# Supplementary Note: Mutations in a Nanobody Modelled Against the HI1506-Related Protein of Oceanobacter

## The starting design and how it sits

The target is an HI1506-related protein from an unclassified Oceanobacter; the sequence used may be one domain of it. The binder is a nanobody of 122 residues. Both chains are numbered sequentially from their first residue, so binder numbers do not follow an antibody numbering scheme.

Target sequence: MATATAKTPAKTPVKATDVQALMISTTKTVKSFRRAGLSFTQTPTLVPLTDLAEDQIKALKAEPMLIVHEVTELDDDAKAAIQSGAGE

Starting nanobody: QVQLQESGGGLVQAGGSLRLSCAASGSIGIIFGMGWYRQAPGKEREFVATIYNAGNTRYADSVKGRFTISRDNAKNTVYLQMNSLKPEDTAVYYCAVRLLIGGRITEENRYWGQGTQVTVSS

Predicted complex (target, then binder):
């Protein structure tokens, strides 16, 4: 893990490719589905990318039973909701 | 593009109950959360309750223990059960939805209903 000590204001290039989370649900005909060690339902759920390895991300995006949306921006309220609900 | 329709407001005596409903329709993206705000005359709009896709909820301290938010995802509808109502609960209650649009969950992707009046008489 490269530990960049970049500090002031911006740091790692957080541009159009800087995905922070995936919003994942099953397709309409699938009530629940397990993939990459995770379980999903038809209700979309945010999964922080910090919880996923590269292989898991690839598997989730390639899975035809899942609908995956990349999330590149979360306001403070949305970040708080993830930490209190999904991150635990 | 998204439309919110509130219902269930009305006049009730203190100590009574009301149940508000809000249905989301139209061309909507993915709903991240739905909730309720209220505004009394001459006051700023204040947060009441929200329920997120994960099912977790948040409540304003002033309503905690008296109000319960719930939802029906199949209908894109959120409900607010209001018990033990007090005169200070009198306000226009607004439904709000927060959407994921273009990879973003931000304040600009929050949409509001037209409001429903709740009046609690003493």

Every structure and every verdict on binding here is computed; nothing has been measured.

In the model, the nanobody sits on a target surface made of strand residues (M23, L46, I67, H69, V71), a loop running from T72 to D75, and a helix that presents D77, A78, A81 and I82. Most of the contact comes from CDR3. Binder G103 and I105 form backbone-to-backbone hydrogen bonds with the target's T72–D75 loop, and the side chain of I105 rests on target L74 and A78. Binder L100 lies against M23 and V71, R104 pairs with E73, and R98 pairs with D75 and D77. T106 touches E73, while E107 places a negative charge close to D75.

CDR1 contributes I30, near M23, P44 and H69, and F32, on L46, A78 and A81. In CDR2, Y52 covers A81, N53 contacts T43 and uses its side chain to hydrogen-bond the backbone of P44, N56 touches G85, and R58 forms a salt bridge with D77. The framework residue N73 hydrogen-bonds T43. The target surface therefore combines a greasy patch with a cluster of acids: E73, D75 and D77.

## I105N

The I105N mutant is a far poorer predicted binder, and the parent sequence is unchanged. In the parent, the side chain of I105 lies on target L74 and A78 while its backbone bonds to E73 and D75. With asparagine there, the model no longer settles on a reliable placement. The likely reason is polarity: an amide is poorly suited to a spot that a hydrophobic side chain fills against leucine and alanine.

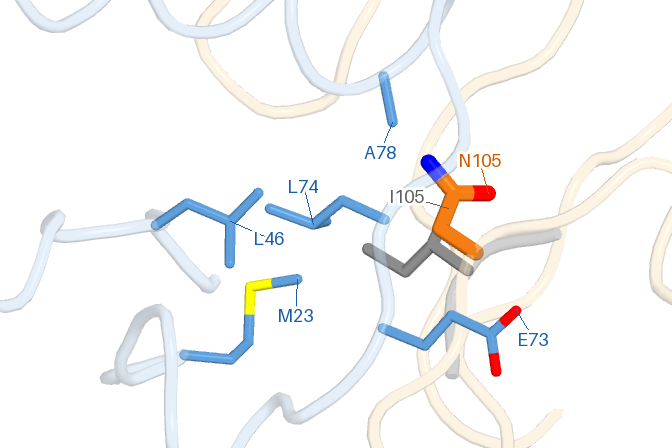
Close-up of I105N near target M23, L46, E73, L74 and A78, with the old side chain gray, the new one orange and the target's residues blue. These views use one predicted model apiece and draw its polar contacts as dashes; only those that persist from model to model count as bonds in the text.

## G103V, R104Y and R110K

This triple mutant, entirely within CDR3, is strongly disfavored by the calculation, so the parent sequence stands. G103 bonds through its backbone to T72 and E73, R104 forms a salt bridge with E73, and R110 makes only a marginal approach to D77. None of these contacts can be read reliably in the mutant. R104Y removes a positive charge facing an acid, which may contribute, but the three mutations arrive together and the blame cannot be divided.

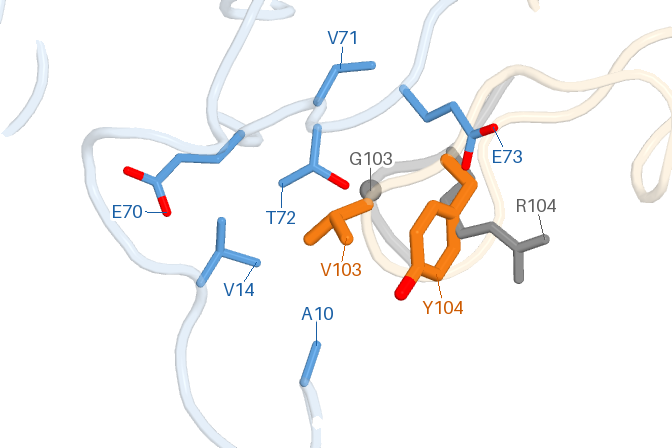
Close-up of G103V and R104Y, with target A10, V14, E70, V71, T72 and E73.

## L100F

Replacing L100 with phenylalanine leaves predicted affinity about level, and the mutation is not carried forward. L100 sits on target M23 and V71; F100 keeps both contacts and also reaches H69. Both side chains are large and hydrophobic, which probably explains why the exchange is tolerated. The extra contact brings no visible benefit.

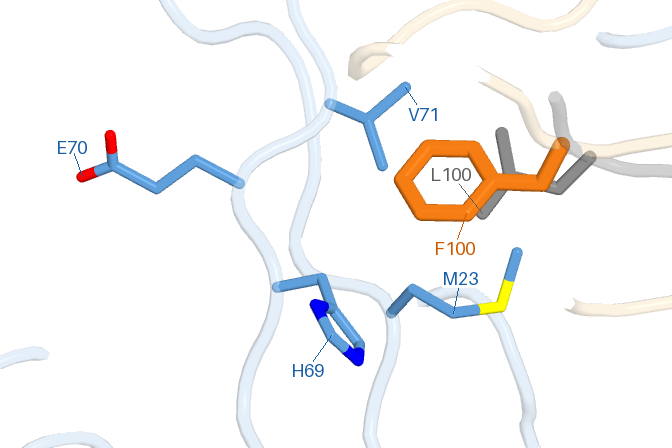
Close-up of L100F beside target M23, H69, E70 and V71.

## I30N, L100V and G102A

Together, these mutations are expected to hurt badly, and the parent sequence remains in place. I30 in CDR1 covers M23, P44 and H69, L100 in CDR3 covers M23 and V71, and G102 only grazes T72. The mutant has no dependable predicted placement. I30N puts a polar group where a hydrophobic one sat, and L100V shortens another, so a loss of greasy contact is plausible. The test cannot say which change matters most.

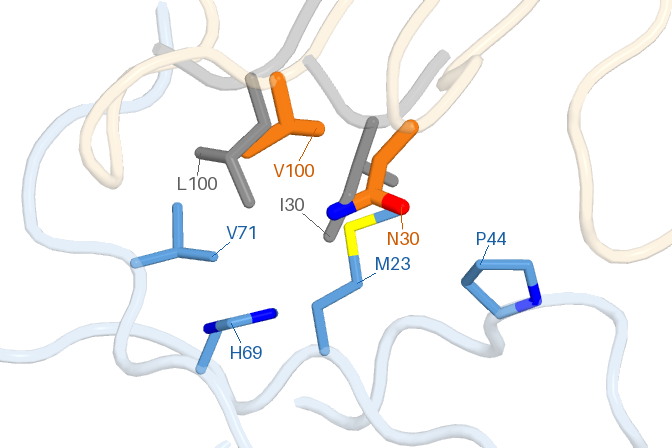
Close-up of I30N and L100V, with target M23, P44, H69 and V71.

## N53I and T106S

This double mutant is a much poorer predicted binder, and neither mutation is kept. In the parent, N53 in CDR2 touches T43 and its side chain hydrogen-bonds the backbone of P44, while T106 in CDR3 rests on E73. The model cannot place the mutant reliably. Isoleucine cannot make the side-chain hydrogen bond that asparagine makes, a possible cause, though T106S changes at the same time.

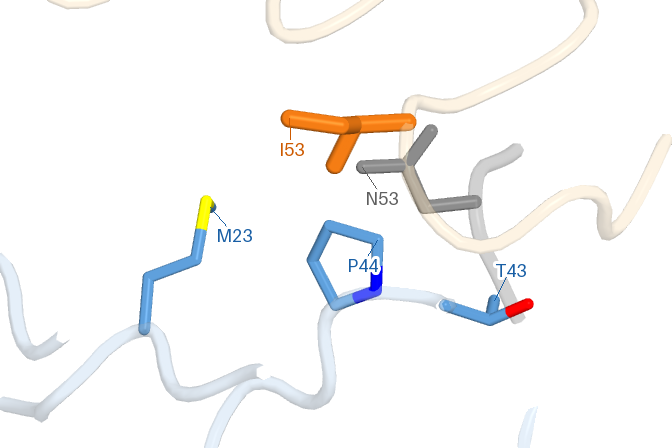
Close-up of N53I near target M23, T43 and P44.

## I105L

With leucine at 105, the modelled interaction is essentially unchanged, and the parent sequence keeps its isoleucine. L105 retains the contacts with L74 and A78 and the backbone bonds to E73 and D75. It also touches L46, and elsewhere N56 gains a hydrogen bond to S84. Leucine and isoleucine are similar in size and equally nonpolar, which fits the near-equal result.

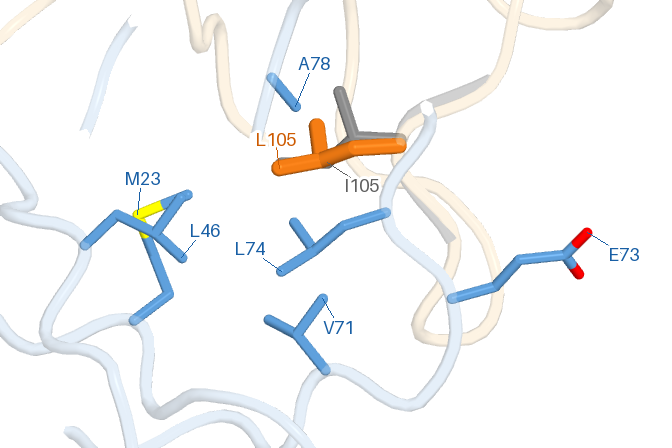
Close-up of I105L among target M23, L46, V71, E73, L74 and A78.

## A54E, R98L and L100F

The calculation finds little to choose between this triple mutant and the parent sequence, which is retained. E54 in CDR2 gains contact with T45, where A54 had no steady partner. F100 again adds H69 to M23 and V71. L98 gives up the salt bridges that R98 makes with D75 and D77, keeping only a faint contact with D77. Losing that charge pairing carries no net predicted cost here, although the other mutations may offset one.

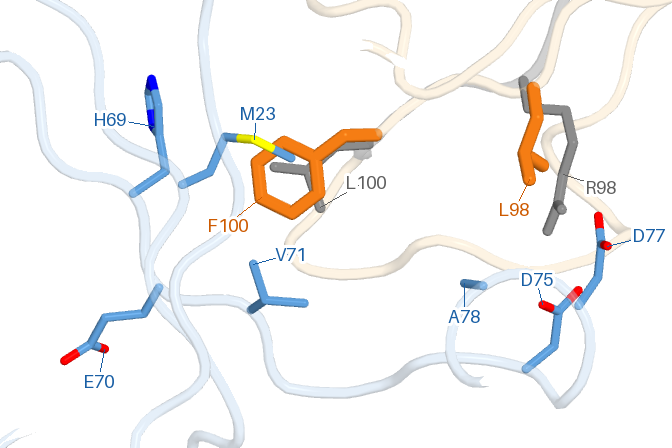
Close-up of R98L and L100F, with target M23, H69, E70, V71, D75, D77 and A78.

## T106I

This single mutation is favored by the calculation, and I106 enters the parent sequence. Both T106 and I106 rest on target E73, so the listed contacts do not explain the gain. Isoleucine is larger and more hydrophobic than threonine, and may simply shield more surface at the edge of CDR3.

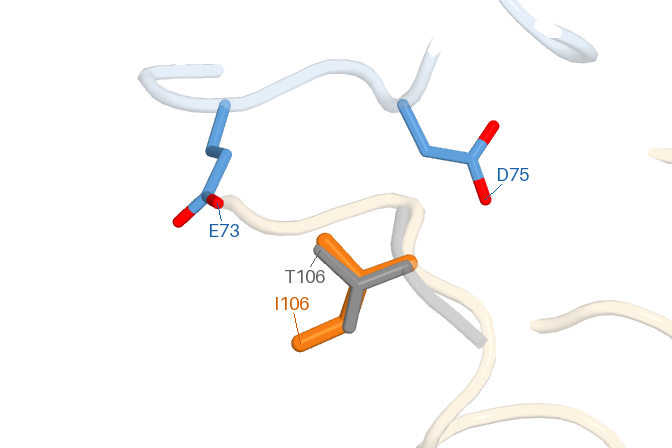
Close-up of T106I beside target E73 and D75.

## G33S, A54N and I105L

Predicted affinity is plainly lower for this combination, and the parent sequence, now with I106, stays as it is. S33 in CDR1 has no steady target contact, just as G33 had none, and N54 only brushes A81. In this parent I105 touches L46, V71, L74 and A78; L105 loses V71 but keeps the rest and the backbone bonds. N56 also loses its hydrogen bond to the backbone of A81. That lost polar contact may matter, but the cause cannot be assigned to one mutation.

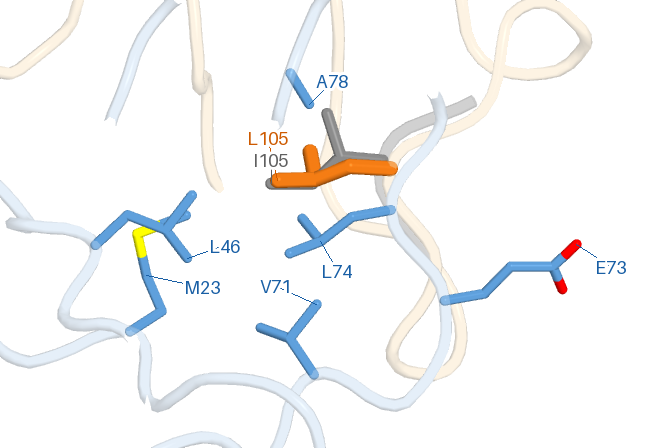
Close-up of I105L near target M23, L46, V71, E73, L74 and A78.

## A54N

Alone, A54N makes almost no difference to the modelled interaction, and A54 remains. N54 lightly touches A81 and I82, where alanine had no steady contact, while R104 loses its salt bridge with E73. A small gain and a distant loss may cancel. Because this mutant shares its parent with the preceding triple, A54N by itself does not account for that weaker result.

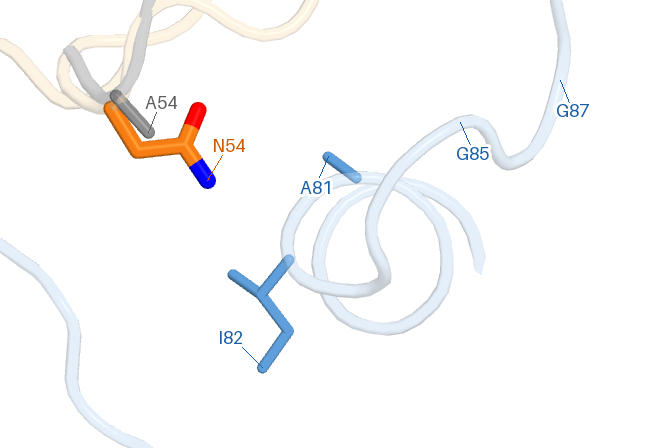
Close-up of A54N, with target A81, I82, G85 and G87.

## F32N and A54N

This pair is predicted to bind about as well as the parent sequence, which again carries on unchanged. F32 in CDR1 covers L46, A78 and A81; N32 has only slight contact with M23, L46 and A78. N54 now hydrogen-bonds the backbone of A81. That polar contact may compensate for the lost aromatic surface, although the pair cannot prove it.

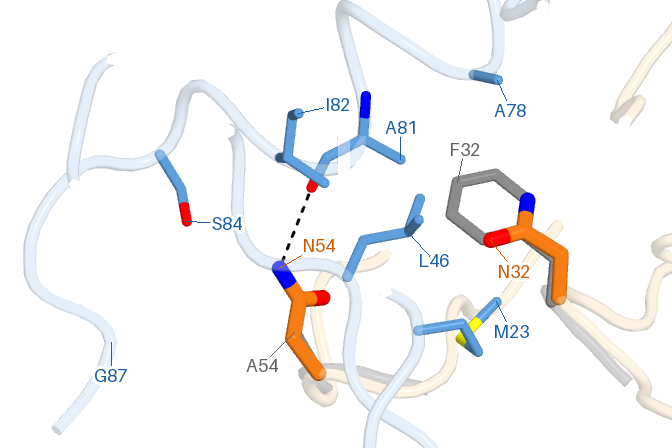
Close-up of F32N and A54N near target M23, L46, A78, A81, I82, S84 and G87.

## R58K, I105L and I106G

Here the predicted interaction becomes far weaker, and none of the three mutations is adopted. The parent relies on R58 for a salt bridge with D77, on I105 for the greasy patch, and on I106 for contact with E73. No trustworthy placement emerges for the mutant. I106G strips away a whole hydrophobic side chain, a reasonable suspect, but it is not tested alone.

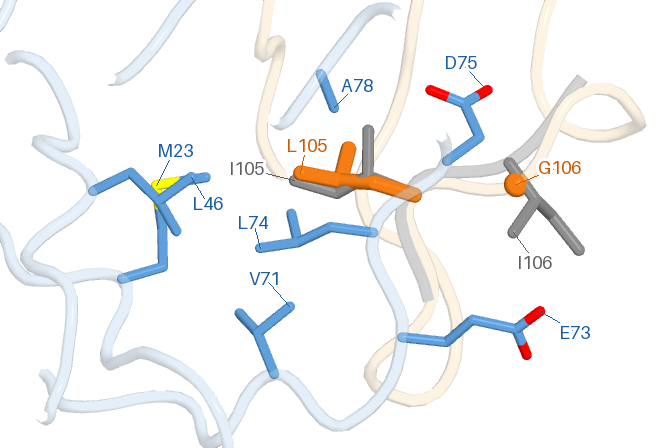
Close-up of I105L and I106G, with target M23, L46, V71, E73, L74, D75 and A78.

## G29S and R58K

This double mutant is a better predicted binder, so S29 and K58 join I106 in the parent sequence. G29 in CDR1 had no steady contact; S29 touches I67 and hydrogen-bonds H69. K58 keeps the salt bridge with D77, as expected when one positive side chain replaces another. L100 also gains H69, while I30 gives up M23 and P44. The new serine contacts offer a plausible reason for the gain, but the two mutations are not separated.

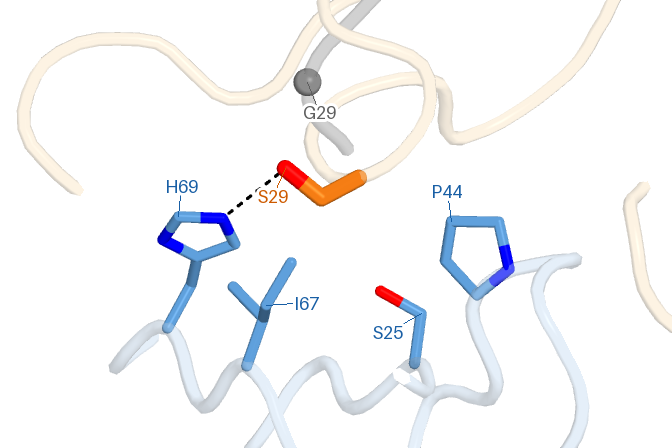
Close-up of G29S beside target S25, P44, I67 and H69.

## F32N and I105L

Changing both residues leaves the prediction roughly where it was, and the parent sequence keeps F32 and I105. N32 touches M23 and L46 but loses A78, A81 and I82. L105 gains L46, keeps V71 and A78, and loses L74, with its backbone bonds intact. Y52 and R98 gain contact with D77, while N56 loses its hydrogen bond to the backbone of A81. Gains and losses seem to balance.

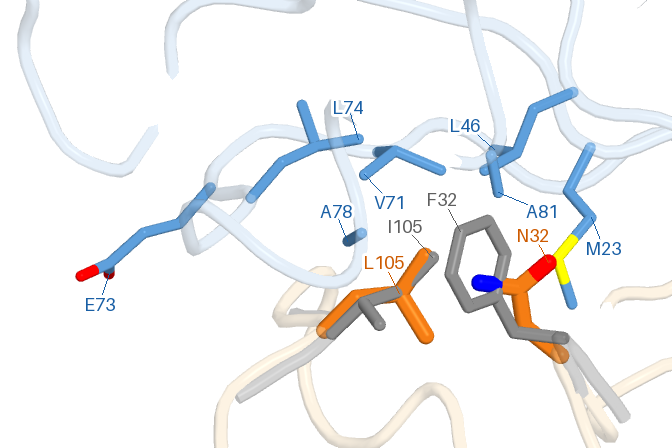
Close-up of F32N and I105L, with target M23, L46, V71, E73, L74, A78 and A81.

## N53I, A54F and I105L

This combination is heavily disfavored by the calculation, and the parent sequence is left alone. I53 still touches P44 but loses T43 and the side-chain hydrogen bond to the P44 backbone. F54 gains M23 and I82, and L105 keeps L74, A78 and its backbone bonds. The whole binder shifts, however: S29 loses I67 and H69, and F32 loses L46. The new greasy contacts apparently do not repay those losses, whichever mutation drives the shift.

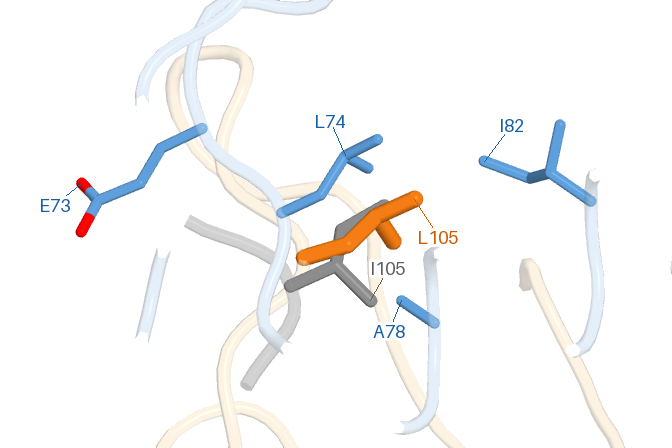
Close-up of I105L near target E73, L74, A78 and I82.

## S27N, A54N and R98I

Predicted affinity is higher for this triple mutant, and N27, N54 and I98 are carried forward. N54 hydrogen-bonds the backbone of A81. N27 in CDR1 has no steady contact, and I98 abandons the salt bridges to D75 and D77; Y52 also loses a hydrogen bond to D77. The contacts therefore only partly explain the improvement. The N54 bond may help, but A54N alone was neutral in an earlier parent, so the credit stays shared.

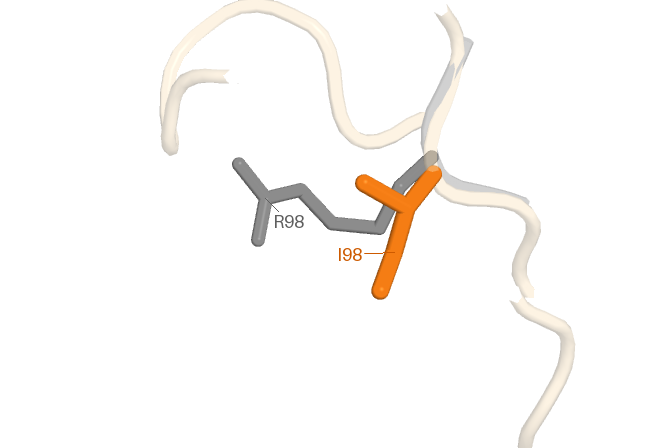
Close-up of R98I, where no target residue is close enough to be drawn.

## S29G, Y52T and N54D

This mutant is expected to bind far less well, and the parent sequence is kept. S29 contacts I67 and H69, Y52 covers A81, and N54 bonds to the A81 backbone; all three are altered at once, and the model offers no secure placement. S29G removes the side chain that touches H69, and Y52T removes an aromatic ring. Either could contribute, as could N54D, and the test does not rank them.

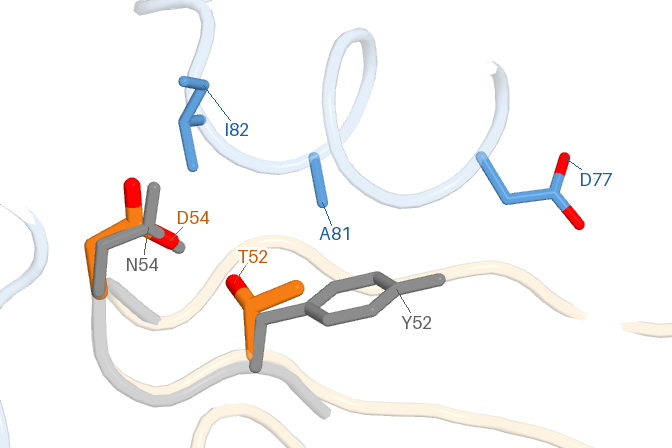
Close-up of Y52T and N54D, with target D77, A81 and I82.

## The final design

The best predicted binder is the parent sequence left standing after these tests. It carries S27N, G29S, A54N, R58K, R98I and T106I, and its modelled interaction is far stronger than that of the starting design.

Final nanobody: QVQLQESGGGLVQAGGSLRLSCAASGNISIIFGMGWYRQAPGKEREFVATIYNNGNTKYADSVKGRFTISRDNAKNTVYLQMNSLKPEDTAVYYCAVILLIGGRIIEENRYWGQGTQVTVSS

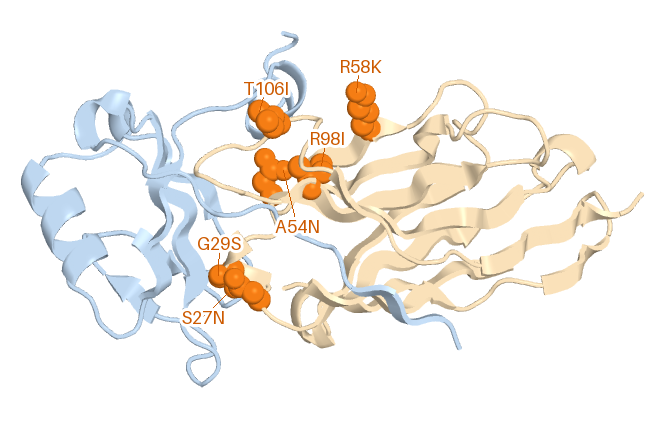
The whole final complex, with the target pale blue, the binder pale orange and the side chains that differ from the start shown as orange spheres.

## What this target wants from a binder

The predictions favor a hydrophobic side chain at binder position 105, against target L74 and A78. Isoleucine is the safer choice: leucine is neutral alone but brings no gain in any combination, and asparagine is the clearest single mutation to avoid. At position 100, leucine and phenylalanine both serve beside M23 and V71. Isoleucine at 106 is the one isolated improvement.

Around the acids, a positive charge at 58 suits D77, and either arginine or lysine can supply it. The charge at 98 appears dispensable, since leucine and isoleucine there both occur in mutants that hold level or improve. R104 faces E73 and is best left alone, though its replacement was tested only alongside others.

Small polar side chains suit the edges. Serine at 29 reaches H69, and asparagine at 54 can bond to the A81 backbone, but both gained favor only in company. Asparagine at 53 is worth keeping for its bond to P44, as both combinations with isoleucine there fare badly. Position 32 is more forgiving, since asparagine replaces phenylalanine twice without a clear change. Caution is also sensible with I30N, G103V, Y52T and I106G, each of which appears only in a failed combination and so remains a suspect rather than a proven fault.